A minibinder for a DUF3284 domain-containing protein from Mucilaginibacter

The target, a DUF3284 domain-containing protein: MATVDTLHSHQYQHFEDLQLSAKEIYTMLEDMVKEYQYPDVTFSRVNMKEGNILSASREYLVISRKRHNFYVCAAPFGKSFFISWYHMEDANTTANITAKIPLVGQSMAKGMESKTYFQLDSELMFTNSINMIIKMAIEKVKATHGFTRENAQ

The starting design, a 74-residue minibinder: SEEKFLLAYLMKNAKVRVEGDSIIFESEDGKEVVTLTADDLKKDTSLSAMIYDYLHFFGSFKAAELVNKIAAEN

Backbone model:
């Protein structure tokens, strides 16, 4: 993860004494997101890095639209299972580069500060929907496996 | 509960290192230190899973693997 990216939120659900399939959870999430038919949504799989060393132990589903990325991990842990997700926003690389060039940076930074109300509202609608969809998938898992709300997170 | 809150704060803002079977979270100025022993991790599986998830996501793989190893042995 780049140090200049923004972490908007992290949410986590732990399931005691339950083993689930990460592939099934990722497929369910992809299908649920596709039903909303948001434009410009992509899905990918990634592994985390420490420096240049790539982790082989956990694979994340990434749900992306423009600069917003949701990193979802569904994985076993001991006898339990967890689903976590990080809402990240890519750093504005152009603004970062132009800030090192004072004259150009002032002009371009001013333009980048002027997100329209429509752009902000569209971003919030997407990111709120992804958070809701992930929570709905978790509730579906709970219902399918007989979990109560007291046993959830 | 106060300890879990401090730990969550330190996980986001601290240096992480492994000493023996313990994980040490130290604030950047060194004034706040939390040590999690293997026994601490074994007795609270939900906490251990959360710690593993955070350590792995932010690239502290040596510490994450220790947590995972302890969970597997428990």
């Amino acid at each position: 993860m780049a140090t200049v990216d923004t972490l908007h939120s992290h949410q986590y659900q732990h399931f005691e004494d339950l083993q689930l399939s990460a592939k099934e959870i990722y497929t369910m999430l992809e299908d649920m997101v596709k039903e909303y038919q948001y434009p410009d949504v992509t899905f990918s799989r990634v592994n985390m890095k420490e420096g240049n060393i790539l982790s082989a132990s956990r694979e994340y589903l990434v749900i992306s639209r423009k600069r917003h990325n949701f990193y979802v991990c569904a994985a076993p842990f001991g006898k339990s299972f967890f689903i976590s997700w990080y809402h990240m926003e890519d750093a504005n690389t152009t603004a970062n580069i132009t800030a090192k060039i004072p004259l150009v940076g002032q002009s371009m930074a001013k333009g980048m500060e002027s997100k329209t109300y429509f752009q902000l509202d569209s971003e919030l609608m997407f990111t709120n929907s992804i958070n809701m969809i992930i929570k709905m998938a978790i509730e579906k898992v709970k219902a399918t496996h007989g979990f109560t709300r007291e046993n959830a997170q | 509960s106060e300890e879990k809150f401090l730990l969550a704060y330190l996980m986001k803002n601290a240096k992480v290192r492994v000493e023996g079977d313990s994980i040490i979270f130290e604030s950047e100025d060194g004034k706040e230190v939390v040590t999690l022993t293997a026994d601490d991790l074994k007795k609270d599986t939900s906490l251990s899973a959360m710690i593993y998830d955070y350590l792995h996501f932010f690239g502290s793989f040596k510490a994450a693997e220790l947590v995972n190893k302890i969970a597997a042995e428990n």

The site lay mostly on the target's strands, including H10, Y12, M48, R58, Y60, Y71, F77, F82, Y86 and M88, with E50 in a loop. The binder met it mainly through helix 3, which carried Y52, D53, H56 and F57, and through F61, V67 and A71 of helix 4. All structures and binding outcomes here came from a structure prediction model; nothing was measured experimentally.

In round 1, S48M+F57L+G59Y sharply decreased predicted affinity relative to the start. The variant could not be placed reliably on the target. Binder F57 had nestled among target M48, Y60, Y71, Y86 and M88, a hydrophobic patch that leucine may fill poorly, though the added bulk at 48 or 59 could also have interfered.

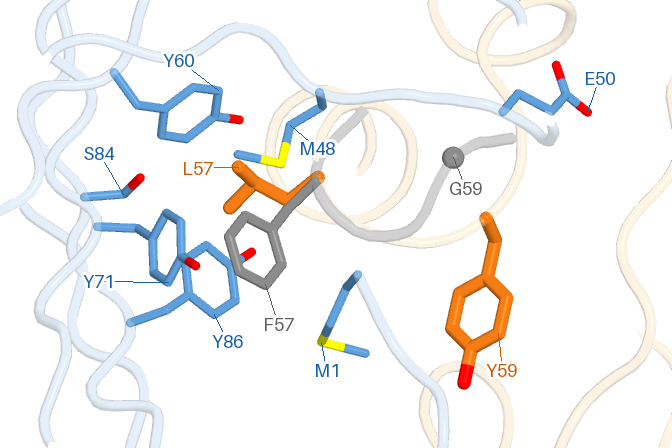
F57L and G59Y, overlaid on the earlier pose near target M48, E50, Y60 and Y86, with old side chains gray, new ones orange and target residues blue. Throughout, dashed lines are the polar contacts of just the one model drawn; the discussion ignores those that don't recur across predictions.

Round 2, E32V+V33T+F61Y+K62E, was predicted to be deleterious. Binder Y61 gained a hydrogen bond to the backbone of target K49 but lost the phenylalanine's contacts with target M48 and S55, and binder H56 stopped packing against target Y60. The new glutamate lay near target E50, a possible repulsion. Positions 32 and 33 made no lasting contact.

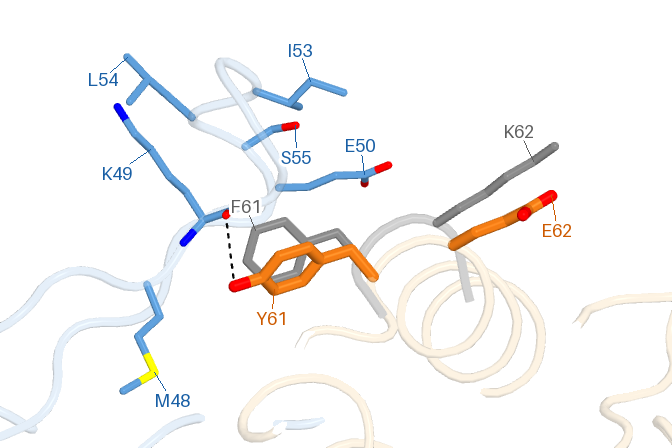
F61Y and K62E beside target M48, K49, E50 and S55.

With S48L+F61M+A71S in round 3, predicted binding was greatly reduced, and the model found no dependable arrangement. Binder S48 and A71 had both rested against target F77. Leucine may have crowded that ring, serine offered it a less hydrophobic partner, and methionine removed the flat surface beside target K49 and E50.

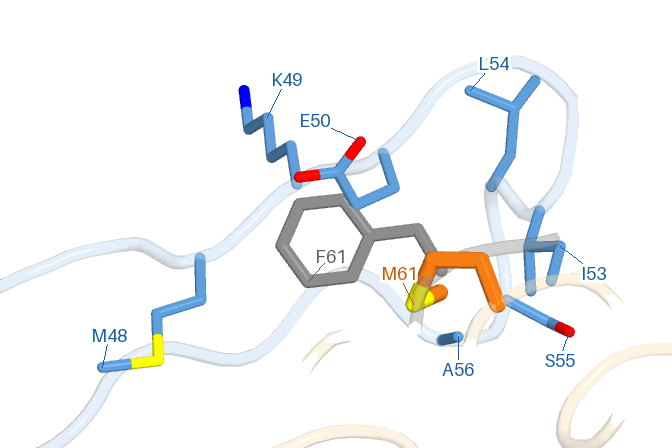
F61M near target M48, K49, E50 and S55.

Round 4 introduced S48G+M50F+Y54R+H56W, and predicted affinity increased, making this the running best. Binder M50 had only grazed target Y12, whereas F50 lay against both that ring and target H10. Binder Y54 had scarcely reached target Y86; R54 hydrogen-bonded to target H10. Binder W56 gave up the histidine's hydrogen bonds to target S55 and Y60 but spread across target M48, A56, S57 and R58. Glycine at 48 may have let the helix settle closer, since binder T45 and A49 now reached target H14. No single change could be credited.

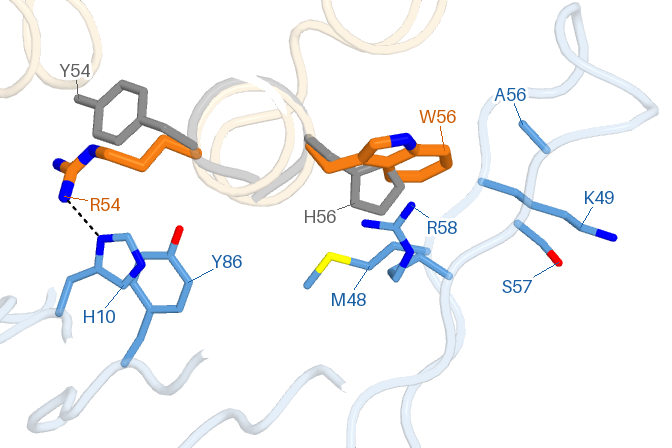
H56W and Y54R with target H10, M48, A56, S57 and R58.

K12V+Y52F+F57L+A71R, in round 5, was computed to be highly unfavorable and gave no trustworthy complex. Binder Y52 had touched target F77 and F82 while hydrogen-bonding to target R58, a bond phenylalanine's side chain cannot make. The variant also lost the ring at 57 and put a long, charged residue where alanine had met target F77.

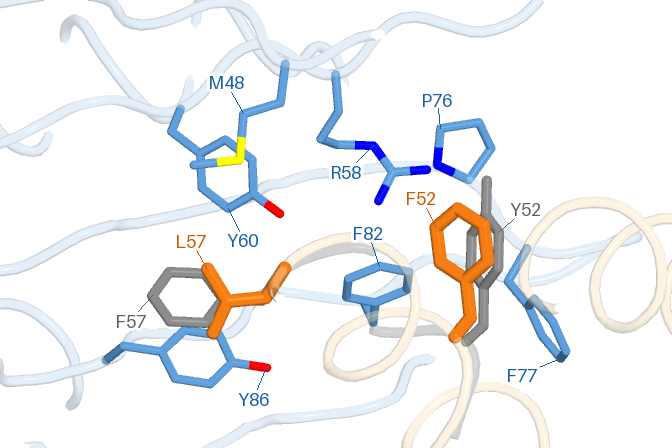
F57L and Y52F, superimposed on the earlier pose, with target R58, Y60, F77, F82 and Y86.

In round 6, K12Q+A14G+F61Y+A72D improved predicted binding, and all four changes were carried forward. The contacts did not explain the gain. Binder Q12 touched target L7 less than lysine had, Y61 retained target E50 but not K49, G14 made no steady contact, and D72 only skimmed target G78. F61Y had also appeared in round 2, so its own effect remained unclear.

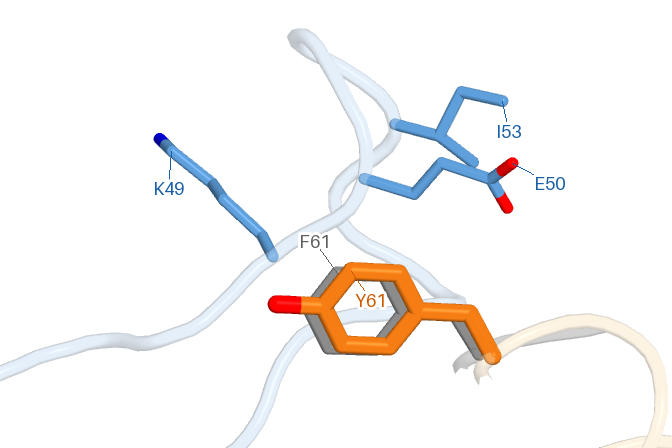
F61Y next to target K49, E50 and I53.

Round 7 tried T45Y+F50M+W56F+Y61F, for a large decrease in predicted affinity. Although binder F61 regained target K49, Y45 lost target H14 and M50 lost target H10. Binder F56 covered less of the site and lacked the hydrogen bond that tryptophan had by then formed to the backbone of target M48. These losses plausibly added up.

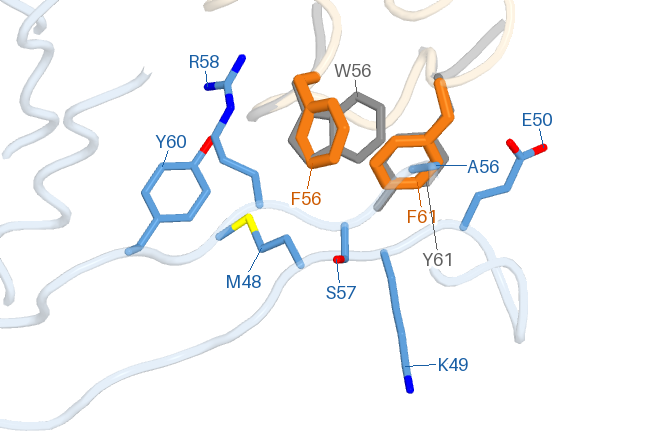
W56F and Y61F among target M48, K49, E50, A56 and R58.

G48R+A49P+Y61V was predicted to be strongly deleterious in round 8, where the binder's placement became uncertain. Binder G48 and A49 had sat by target F77, with A49 also against target H14. Arginine may not have fitted there, and proline, lacking a backbone NH, probably disturbed helix 3.

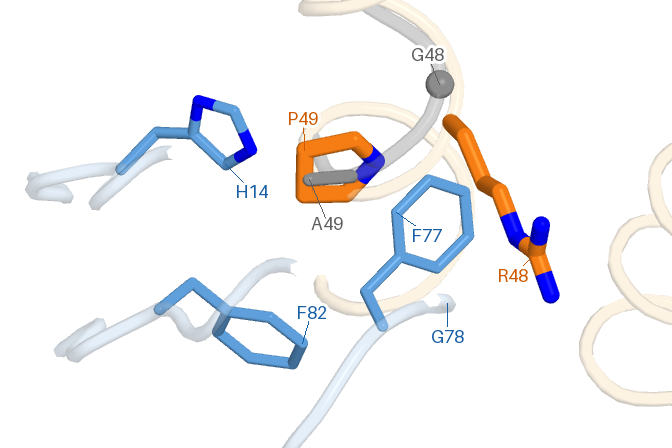
A49P and G48R, mapped onto the earlier pose, near target H14, F77 and F82.

For F50L+D53M+F58M+V67L in round 9, predicted binding fell steeply, leaving no reliable model of the complex. Binder D53 had hydrogen-bonded to target H10, S84 and Y86, a network that methionine could not reproduce. That was a likely cause, although the aromatic rings at 50 and 58 went too.

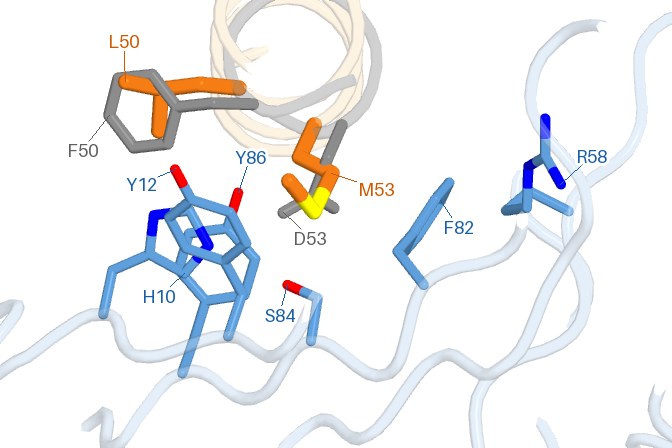
D53M and F50L with target H10, Y12, S84 and Y86.

Round 10 combined Q12P+T45S+W56F+N68E and was computed to be very unfavorable. Binder F56 again lacked the hydrogen bond to target M48. Serine, a methyl group short of threonine, only brushed target H14 and F77, and binder S46 lost a backbone hydrogen bond to target Y12. Binder E68 stayed peripheral, while P12 may have strained helix 1.

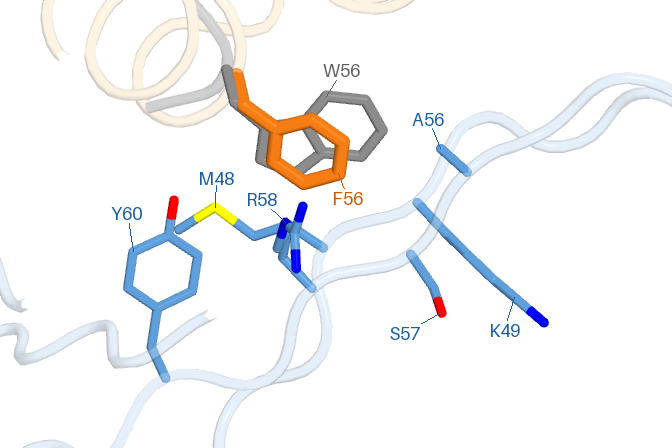
W56F beside target M48, A56, S57 and R58.

In round 11, D53E+F57I+Y61R greatly decreased predicted affinity, and no binding mode emerged with confidence. Glutamate kept the charge at 53, but its extra methylene may have misaligned the bonds to target H10, S84 and Y86. The other two changes removed rings that had faced the target's hydrophobic patch and its E50.

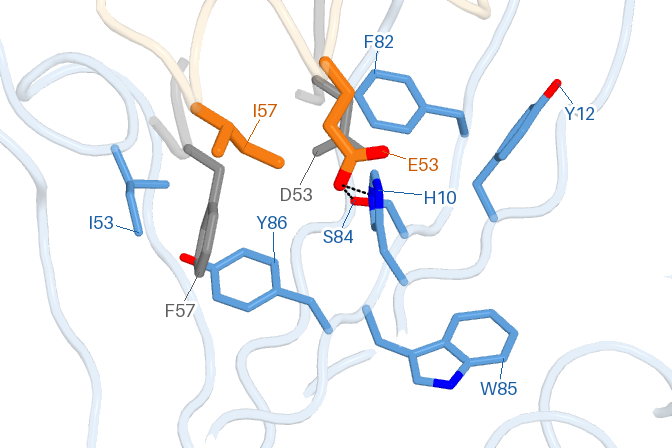
D53E and F57I near target H10, F82, S84 and Y86.

G48S+F50M+W56H+N68D, in round 12, left predicted binding much reduced. Three of these changes restored starting residues, and the binder shifted on the target. Binder H56 hydrogen-bonded to target E50 instead of M48, and S48 pressed against target F77 while A49 lost target H14, consistent with glycine allowing a closer fit. Binder M50 kept both target H10 and Y12, and D68 stayed marginal.

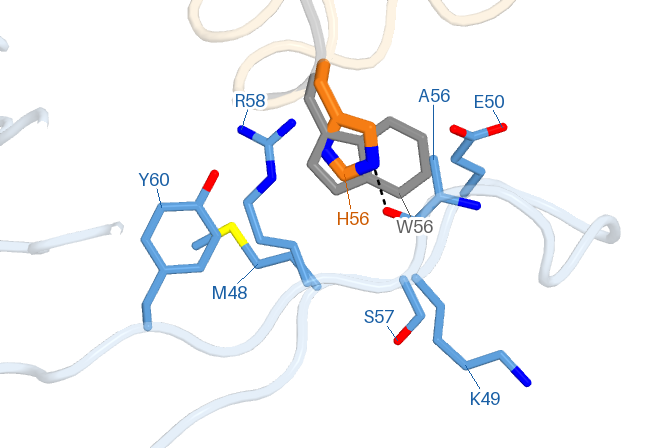
W56H with target M48, E50, A56 and R58.

Round 13, E32I+L47F+S60N, was predicted to be beneficial and became the running best. Binder F47 made glancing contact with target Y12, which leucine had not, while positions 32 and 60 had no persistent partner before or after. So small a difference did not account for the result.

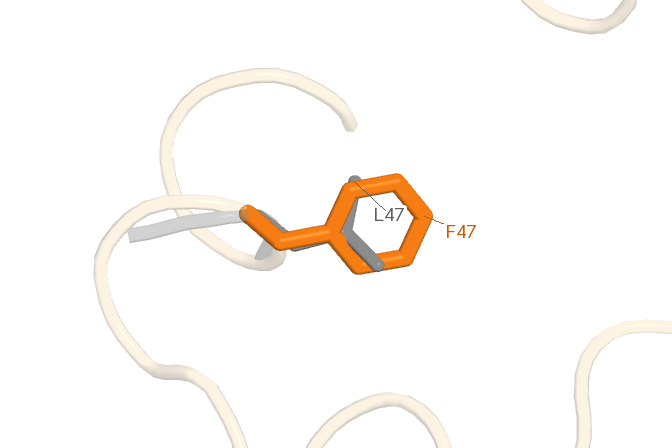
L47F, with no target residue near enough to be drawn.

With A49T+F50K+F57Y+F58M in round 14, predicted affinity dropped sharply, and the model could not settle on a complex. Threonine added bulk against target F77 and F82, and lysine replaced the ring beside target H10 and Y12. Tyrosine at 57 stayed aromatic, but its hydroxyl may have suited the hydrophobic patch poorly.

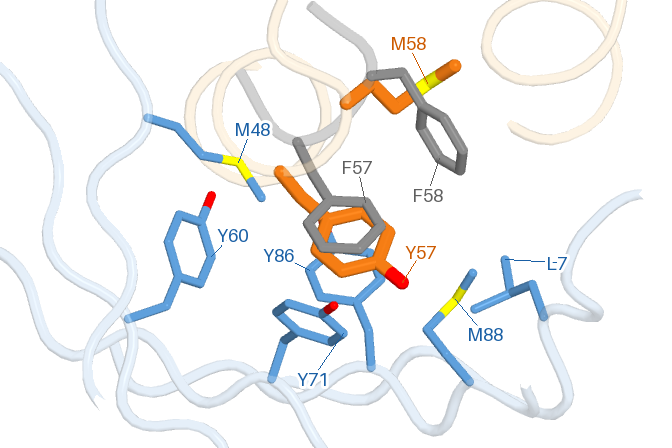
F57Y and F58M, laid over the earlier pose, with target L7, M48, Y60, Y71, Y86 and M88.

Round 15 made F47W+F50Y+E65K+V67M, and predicted binding was reduced. Binder K65 turned a like-charge encounter with target E50 into a salt bridge, and the other three positions kept their partners. Binder K4, however, lost its hydrogen bond to target Y12, perhaps because of the larger rings nearby. Any benefit from the salt bridge was outweighed.

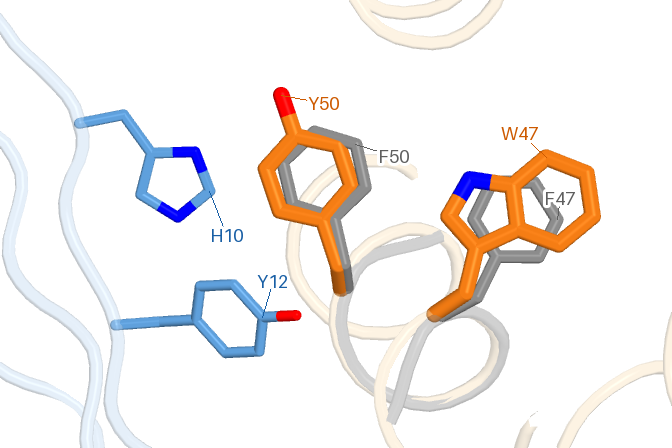
F50Y and F47W beside target H10 and Y12.

In round 16, F47T+Y52F+F57L+V67Y was computed to be strongly unfavorable, with no credible placement. As in round 5, it removed both the hydroxyl that had bonded to target R58 and the ring at 57. Tyrosine at 67 may also have crowded target F77.

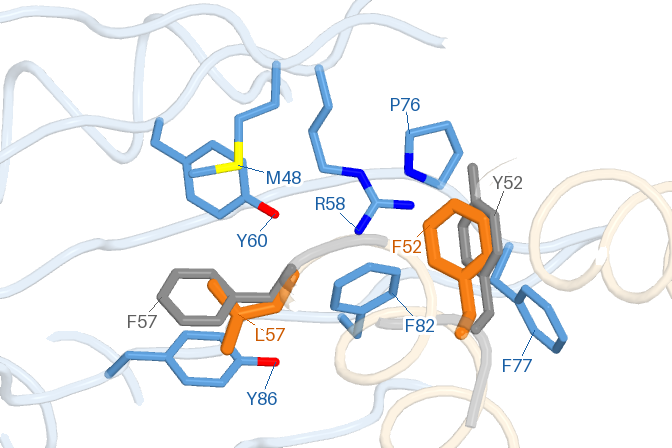
F57L and Y52F, set on the earlier pose, near target R58, Y60, F77, F82 and Y86.

The best design overall came from round 13 and carried the changes of rounds 4, 6 and 13. Its interface was modelled with confidence, and its predicted binding was greatly improved over the start.

Its sequence: SEEKFLLAYLMQNGKVRVEGDSIIFESEDGKIVVTLTADDLKKDTSFGAFIYDRLWFFGNYKAAELVNKIADEN

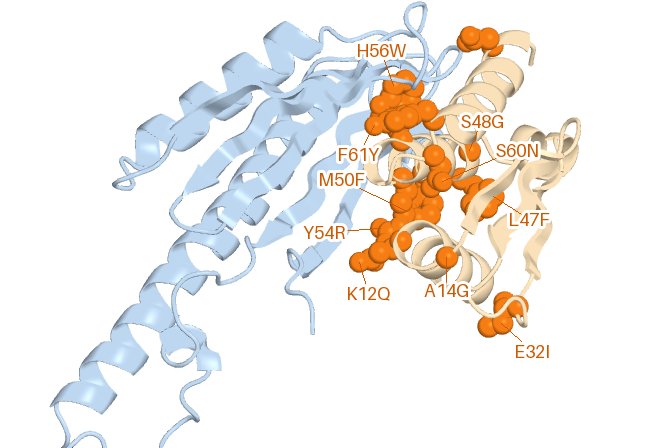
The whole final complex, with the target pale blue, the binder pale orange and side chains that differ from the start as orange spheres.

The predictions favored an interface carried by binder helix 3, although changes always came in groups and each preference was an inference. At its center, that meant aspartate at 53 for target H10, S84 and Y86, tyrosine at 52 for target R58, F77 and F82, and phenylalanine at 57 for the patch around target Y60 and M88. Around these, the favored residues were phenylalanine at 50 and arginine at 54 by target H10, tryptophan at 56 across target A56 to R58, and an aromatic ring at 61 by target E50. Target F77 was best met by compact side chains: binder T45, G48, A49, V67 and A71.

The predictions argued against bulk beside target F77, proline in helix 3, smaller rings at 56, and even conservative replacements at 52, 53 and 57.